# Swap-by-swap notes on a nanobody against a TauD/TfdA-like domain-containing protein

The target is a TauD/TfdA-like domain-containing protein from Gammaproteobacteria, possibly one domain of it: MLFSAYTEESLSGIGHVVQDIEQVNKYTDGLRERISGLFKSAESRFGVSFSVPSGSYFQIEGPFGLVRANLVYANEGNGTFGRVVLRKHTLDEQGREAWPEIWAFRILKDGDILMGDNGPRLHNSGNTPDEHRNVATQPLVESIVLSAMKPR

Starting nanobody, with residues numbered sequentially along the chain: QVQLQESGGGLVQAGGSLRLSCAASGNTDSIDVMGWYRQAPGKEREFVASIFWNGFTLYADSVKGRFTISRDNAKNTVYLQMNSLKPEDTAVYYCAVIKLSSEGGATLNLYWGQGTQVTVSS

Everything said here about structure or binding was inferred by computation; none of it was observed in an experiment.

## 1. F52Y

This variant changed one CDR2 residue of the binder, Phe52, to tyrosine. It was expected to be a far weaker binder than the starting design, which remained the incumbent. Phe52 had sat against the target's Glu142, Val145 and Leu146. With Tyr52, the model found no placement it could trust. The likely problem is the added hydroxyl, which puts a polar group into a largely greasy contact.

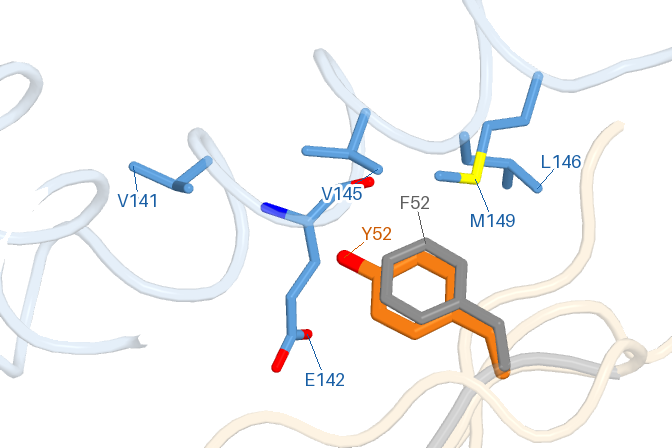
Close-up of F52Y, with the old side chain in gray, the new one in orange and the target's Val141, Glu142, Val145, Leu146 and Met149 in blue. In every panel, a dashed line is a polar contact in that particular model; the text follows the consensus of the predictions, so the two can differ.

## 2. F56D

Here Phe56, also in CDR2, became aspartate. The swap was predicted to impair binding severely, so the incumbent stayed. Phe56 had rested on the target's Ser44, Phe46 and Val145, and the variant gave no reliable pose to replace that contact. A charged, much smaller side chain is probably a poor partner for Phe46 and Val145.

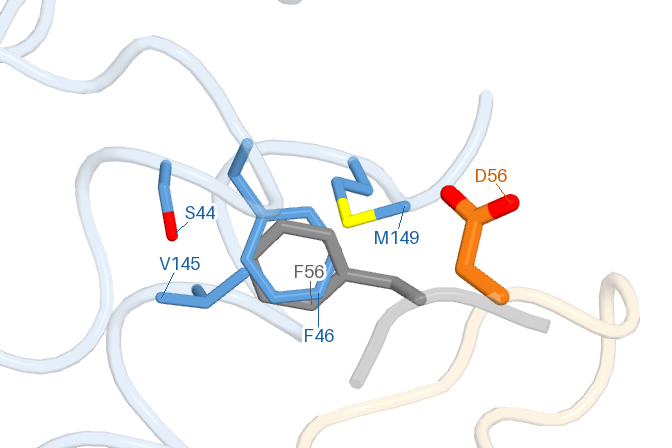
Close-up of F56D beside the target's Ser44, Phe46, Val145 and Met149.

## 3. D32Y/F56I

Two swaps came together: Asp32 in CDR1 to tyrosine, and Phe56 in CDR2 to isoleucine. Predicted affinity was far lower, and the incumbent was kept. Asp32 had formed a salt bridge with the target's Lys150 and touched Leu146, while Phe56 covered Ser44, Phe46 and Val145. Neither new residue was placed with confidence. Losing the negative charge opposite Lys150 may have hurt, but the pair can't show which swap did the damage.

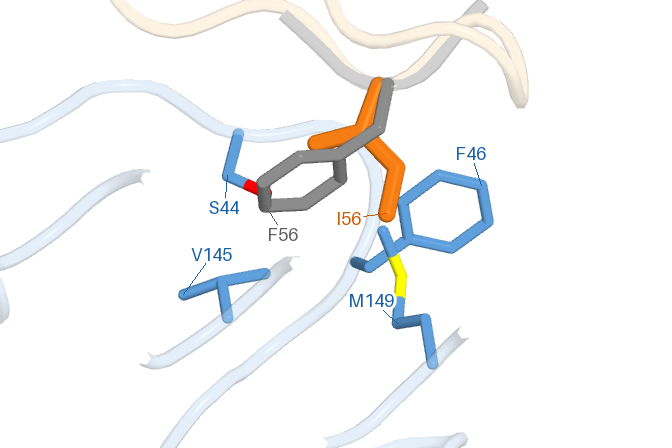
Close-up of F56I, laid onto the earlier design's pose, with the target's Ser44, Phe46, Val145 and Met149.

## 4. F56L/L100F

This variant put leucine at position 56 in CDR2 and phenylalanine in place of Leu100 in CDR3. It ranked better than the starting design and became the new incumbent, carrying both swaps forward. Leu56 kept the contact with the target's Phe46 and added Met149, giving up Ser44 and Val145. Phe100 now lay against Arg152 instead of Leu146, and the binder's Lys64 lost its contact with Glu43. One reading is that Leu56 still offers a greasy surface to Phe46, though the gain belongs to the pair.

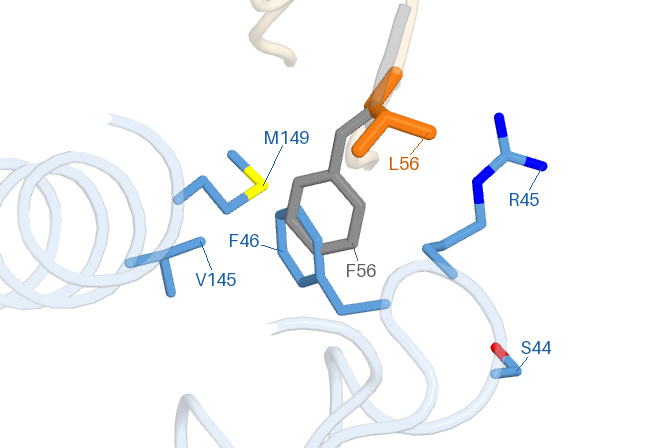
Close-up of F56L with the target's Ser44, Arg45, Phe46, Val145 and Met149.

## 5. T57W/L110Y

Thr57 in CDR2 became tryptophan and Leu110 in CDR3 became tyrosine. The variant scored far below the incumbent, which didn't change. Thr57 had made a hydrogen bond through its backbone to the target's Arg45, and Leu110 had nestled against Met115, Pro120 and Pro139. Neither replacement settled into a dependable position. Both new side chains are much bulkier, so crowding is a fair suspicion, with the blame unassigned between them.

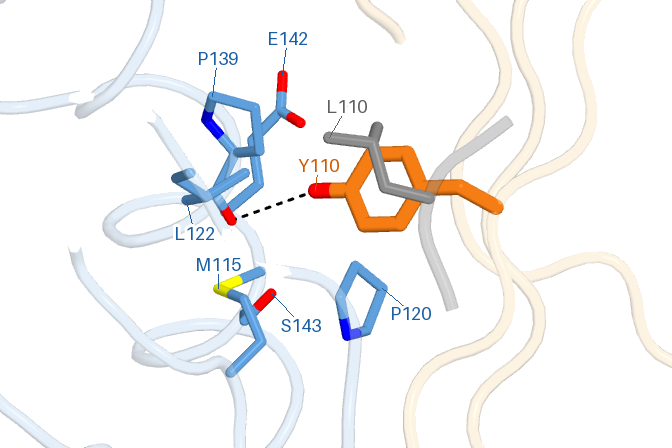
Close-up of L110Y with the target's Met115, Pro120, Leu122, Pro139, Glu142 and Ser143.

## 6. S50T

Ser50 in CDR2 was swapped for threonine, the only change. That small edit was predicted to impair binding badly, and the incumbent stood. Ser50 had been hydrogen-bonded to the target's Glu142, and no trustworthy pose showed Thr50 doing the same. Threonine keeps the hydroxyl, so the extra methyl group may simply not fit.

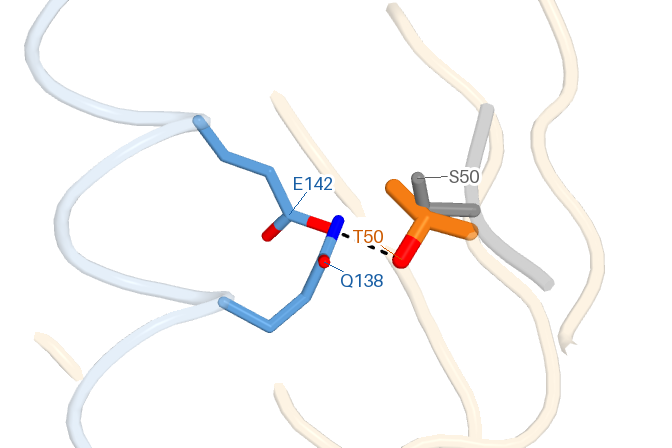
Close-up of S50T with the target's Gln138 and Glu142.

## 7. L110D

Leu110 in CDR3 was changed again, this time alone and to aspartate. The variant was expected to be a much weaker binder, leaving the incumbent in place. The leucine's neighbors on the target, Met115, Pro120 and Pro139, are all nonpolar, and the model couldn't position Asp110 among them with any certainty. A negative charge probably pays a heavy price there.

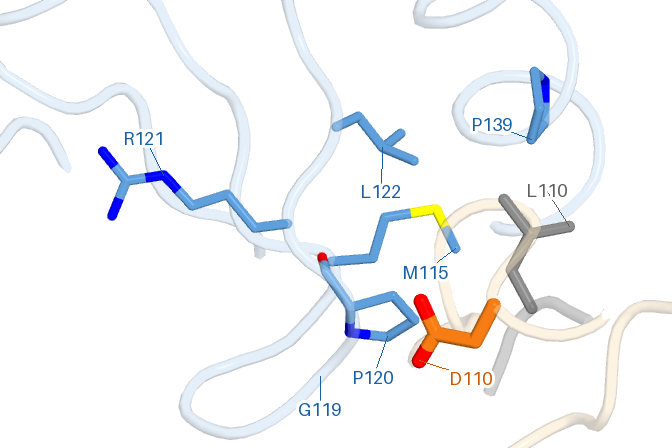
Close-up of L110D, laid onto the earlier design's pose, with the target's Met115, Gly119, Pro120, Arg121, Leu122 and Pro139.

## 8. Y59F/T107L

This pair removed a hydroxyl from Tyr59 in CDR2 and turned Thr107 in CDR3 into leucine. It ranked far worse than the incumbent, which was retained. Both original residues had only marginal contact with the target, Tyr59 with Arg45 and Thr107 with Asn118. No reliable pose emerged for the variant, and such slight contacts don't explain so large a drop.

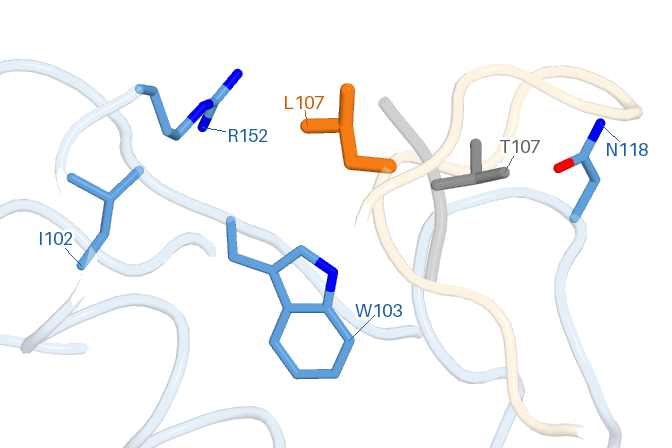
Close-up of T107L with the target's Ile102, Trp103, Asn118 and Arg152.

## 9. N54Y/L58P

Both swaps fell in CDR2: Asn54 to tyrosine and Leu58 to proline. Predicted affinity was far lower, so the incumbent held. Asn54 had only grazed the target's Met149, whereas Leu58 lay against Ala42 and Phe46. The variant's pose couldn't be trusted at either position. Proline stiffens a backbone and may have disturbed the loop, but Tyr54 can't be excluded as the cause.

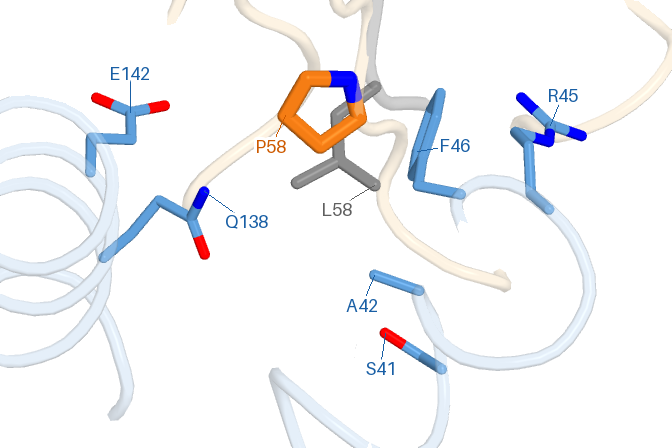
Close-up of L58P with the target's Ser41, Ala42, Arg45, Phe46, Gln138 and Glu142.

## 10. F52R/T57S

Phe52 became arginine and Thr57 became serine, both in CDR2. The variant scored far below the incumbent, which stayed as it was. In that design Phe52 touched the target's Phe46, Glu142, Val145 and Met149, and Thr57 bonded to Arg45 through its backbone. Neither arrangement was confidently reproduced. Arginine could in principle attract Glu142, but its charge suits the three nonpolar neighbors poorly. The pair leaves the role of Ser57 open.

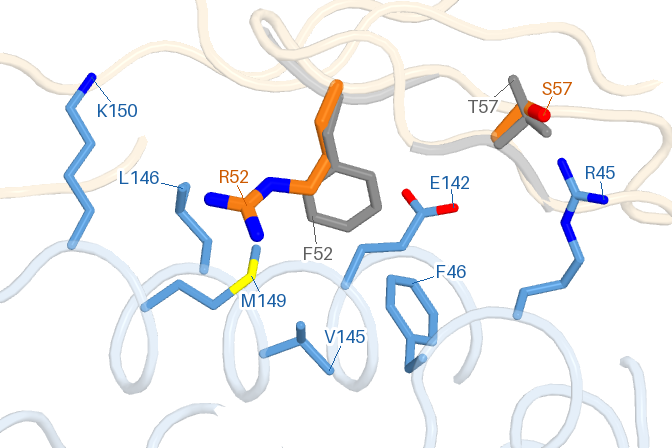
Close-up of F52R/T57S, laid onto the earlier design's pose, with the target's Arg45, Phe46, Glu142, Val145, Leu146, Met149 and Lys150.

## 11. F52Y

The first swap was repeated, now alongside Leu56 and Phe100. It was again predicted to impair binding severely, and the incumbent remained. This time the pose was readable. Tyr52 kept the target's Glu142, Val145 and Met149 but lost Phe46. Elsewhere, Phe100 gained Ser147, while the binder's Tyr37 and Arg45 both let go of Val135. The tyrosine's extra polarity may again be the cost, since most of the contact survived.

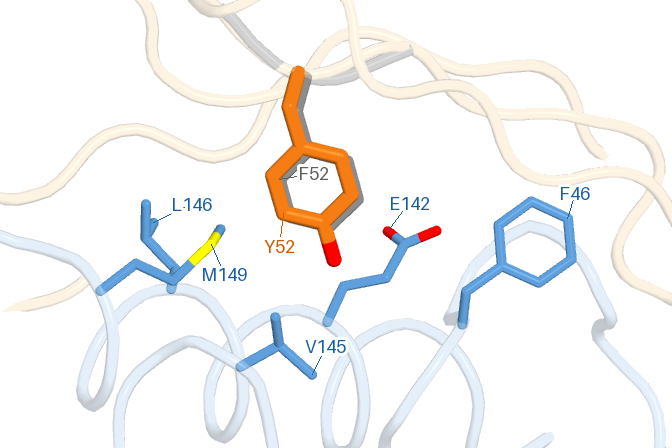
Close-up of F52Y in the later design, with the target's Phe46, Glu142, Val145, Leu146 and Met149.

## 12. L56Y/L58T

In CDR2, Leu56 was swapped for tyrosine and Leu58 for threonine. The variant ranked far worse, and the incumbent was kept. Tyr56 actually touched more of the target: Arg45, Phe46 and Met149, plus a hydrogen bond from its side chain to the backbone of Phe46. Thr58 kept Phe46 but lost Ala42. That modest loss hardly accounts for the size of the drop, and the two swaps weren't separated.

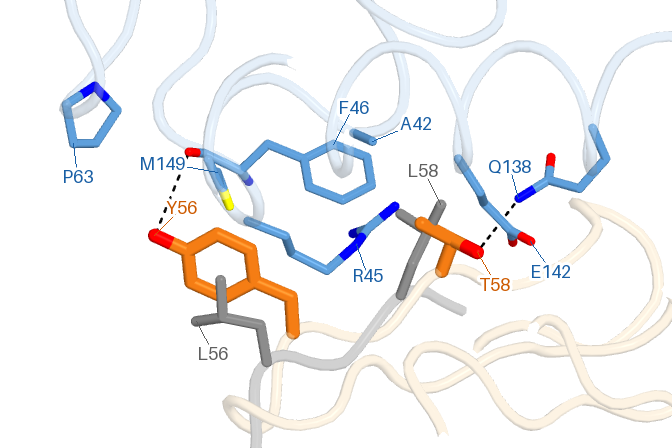
Close-up of L56Y/L58T with the target's Ala42, Arg45, Phe46, Pro63, Gln138, Glu142 and Met149.

## 13. L58S/L108V

Leu58 in CDR2 became serine, and Leu108 in CDR3 became valine. Predicted affinity was far higher, making this the new incumbent with both swaps carried forward. Ser58 had only faint contact with the target's Phe46 and Gln138. Val108 stayed on Trp103 and picked up Pro120, while losing Ser143 and Leu146. Phe100 gained Trp103 and Ser147, and Val33 in CDR1 gained Leu146. The smaller valine may have made room for Phe100, but the pair doesn't reveal which swap mattered.

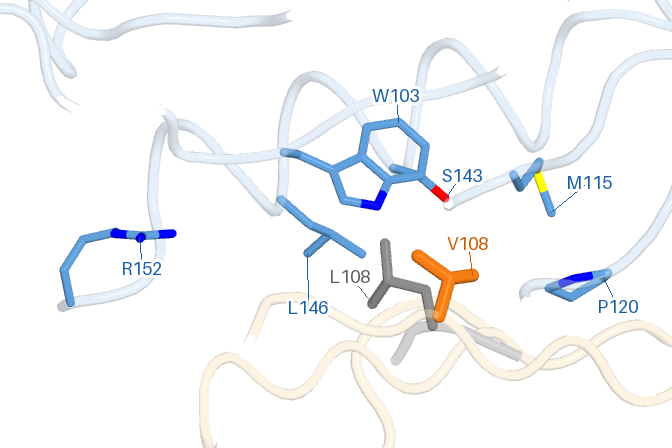
Close-up of L108V with the target's Trp103, Met115, Pro120, Ser143, Leu146 and Arg152.

## 14. W53M/V108Y

This variant replaced Trp53 in CDR2 with methionine and Val108 in CDR3 with tyrosine. It was expected to be a far weaker binder, so the incumbent stayed. Trp53 had covered the target's Leu146 and Met149, and Val108 had met Trp103 and Pro120. No convincing placement was found for either newcomer. Tyrosine is much larger than valine and may have been too big for its site, though Met53 shares the suspicion.

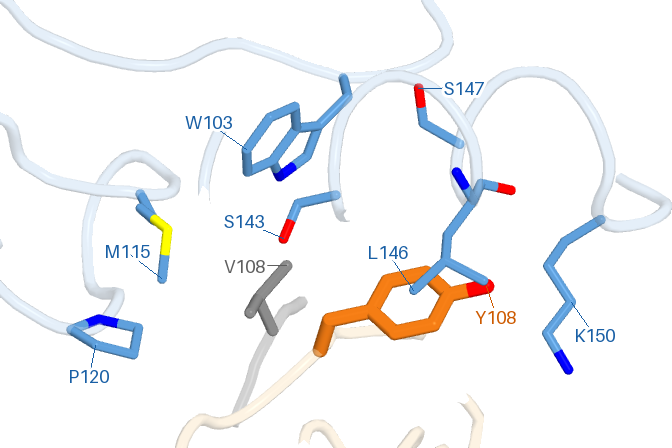
Close-up of V108Y, laid onto the earlier design's pose, with the target's Trp103, Met115, Pro120, Ser143, Leu146, Ser147 and Lys150.

## 15. F52Y/F100Q

Phe52 in CDR2 became tyrosine once more, joined by Phe100 to glutamine in CDR3. The variant scored below the incumbent, a plain loss rather than a collapse, and wasn't adopted. Tyr52 kept the target's Glu142, Val145 and Leu146, added Met149, and made a side-chain hydrogen bond to the backbone of Glu142. Gln100 kept only Leu146, where Phe100 had also reached Trp103, Ser147 and Lys150. Losing that aromatic surface is a plausible reason, though Tyr52 may have contributed.

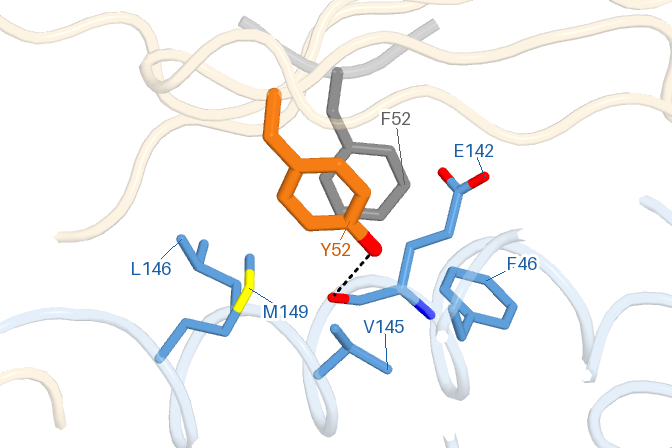
Close-up of F52Y with the target's Phe46, Glu142, Val145, Leu146 and Met149.

## 16. S102T

A single CDR3 swap turned Ser102 into threonine. It ranked better than the incumbent and took its place. Oddly, the serine's side-chain hydrogen bond to the backbone of the target's Pro151 disappeared, leaving Thr102 with slight contact to Lys150 and Pro151. Tyr37 gained Ala136 and Phe100 gained Ser143, but these small shifts don't clearly explain the improvement.

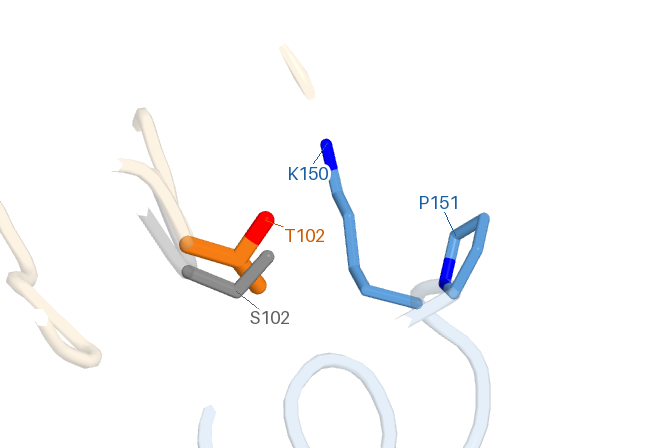
Close-up of S102T with the target's Lys150 and Pro151.

## 17. F52L/L56D

Two CDR2 swaps were combined: Phe52 to leucine and Leu56 to aspartate. The pair was predicted to impair binding severely, and the incumbent stood. Phe52 had spanned the target's Phe46, Glu142, Val145 and Leu146, with Leu56 on Arg45 and Phe46. Neither replacement had a dependable pose. Asp56 might have been drawn to Arg45, but its charge fits poorly against Phe46; Leu52, which lacks the aromatic ring, may also have hurt.

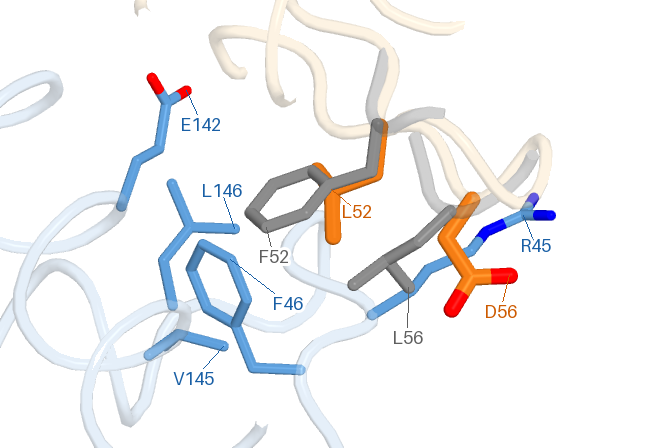
Close-up of F52L/L56D, laid onto the earlier design's pose, with the target's Arg45, Phe46, Glu142, Val145 and Leu146.

## 18. W53L/T57D

Trp53 became leucine and Thr57 became aspartate, both in CDR2. Predicted affinity was about the same, so the incumbent wasn't replaced. Leu53 had no lasting contact with the target, whereas Trp53 had touched Leu146 and Met149. Asp57 only brushed Arg45, much as threonine had. Opposite charges there might have offset the lost tryptophan contact, but the pair can't settle that.

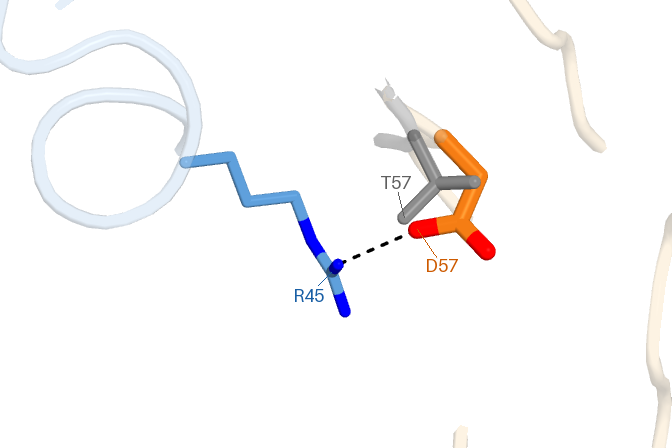
Close-up of T57D with the target's Arg45.

## The best design, and what this target wants

The overall best was the S102T variant, which also carried F56L, L58S, L100F and L108V. It was predicted to bind far better than the starting design.

Final nanobody: QVQLQESGGGLVQAGGSLRLSCAASGNTDSIDVMGWYRQAPGKEREFVASIFWNGLTSYADSVKGRFTISRDNAKNTVYLQMNSLKPEDTAVYYCAVIKFSTEGGATVNLYWGQGTQVTVSS

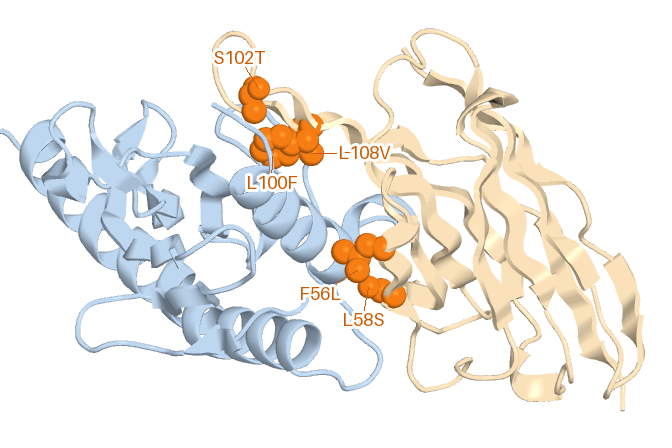
The whole final complex, with the target in pale blue, the binder in pale orange and the side chains that differ from the start as orange spheres.

The predictions favor a greasy CDR2 set against the target's Phe46, Glu142, Val145 and Leu146. Position 52 should stay phenylalanine: tyrosine alone lost badly in two different backgrounds, and every other variant that changed it also fell short. Position 56 suits leucine, at least alongside Phe100, while aspartate is best avoided. Ser50, bonded to Glu142, is worth keeping, as even threonine was costly.

In CDR3, Leu110 belongs among the target's Met115, Pro120 and Pro139, where a charge was strongly disfavored. An aromatic Phe100 and a compact Val108 look favorable around Trp103, but each arrived with a partner swap, as did Ser58. Thr102 helped on its own, for reasons the contacts leave unclear.

At the edge, an acidic Asp32 matches the target's Lys150 and a basic Lys64 matches Glu43. Asp32 was changed only in a pair and Lys64 never, so their value is inferred. Trp53 may be negotiable, since leucine there, paired with Asp57, cost nothing overall. The main things to avoid are charge in the nonpolar pockets and added bulk at tight positions.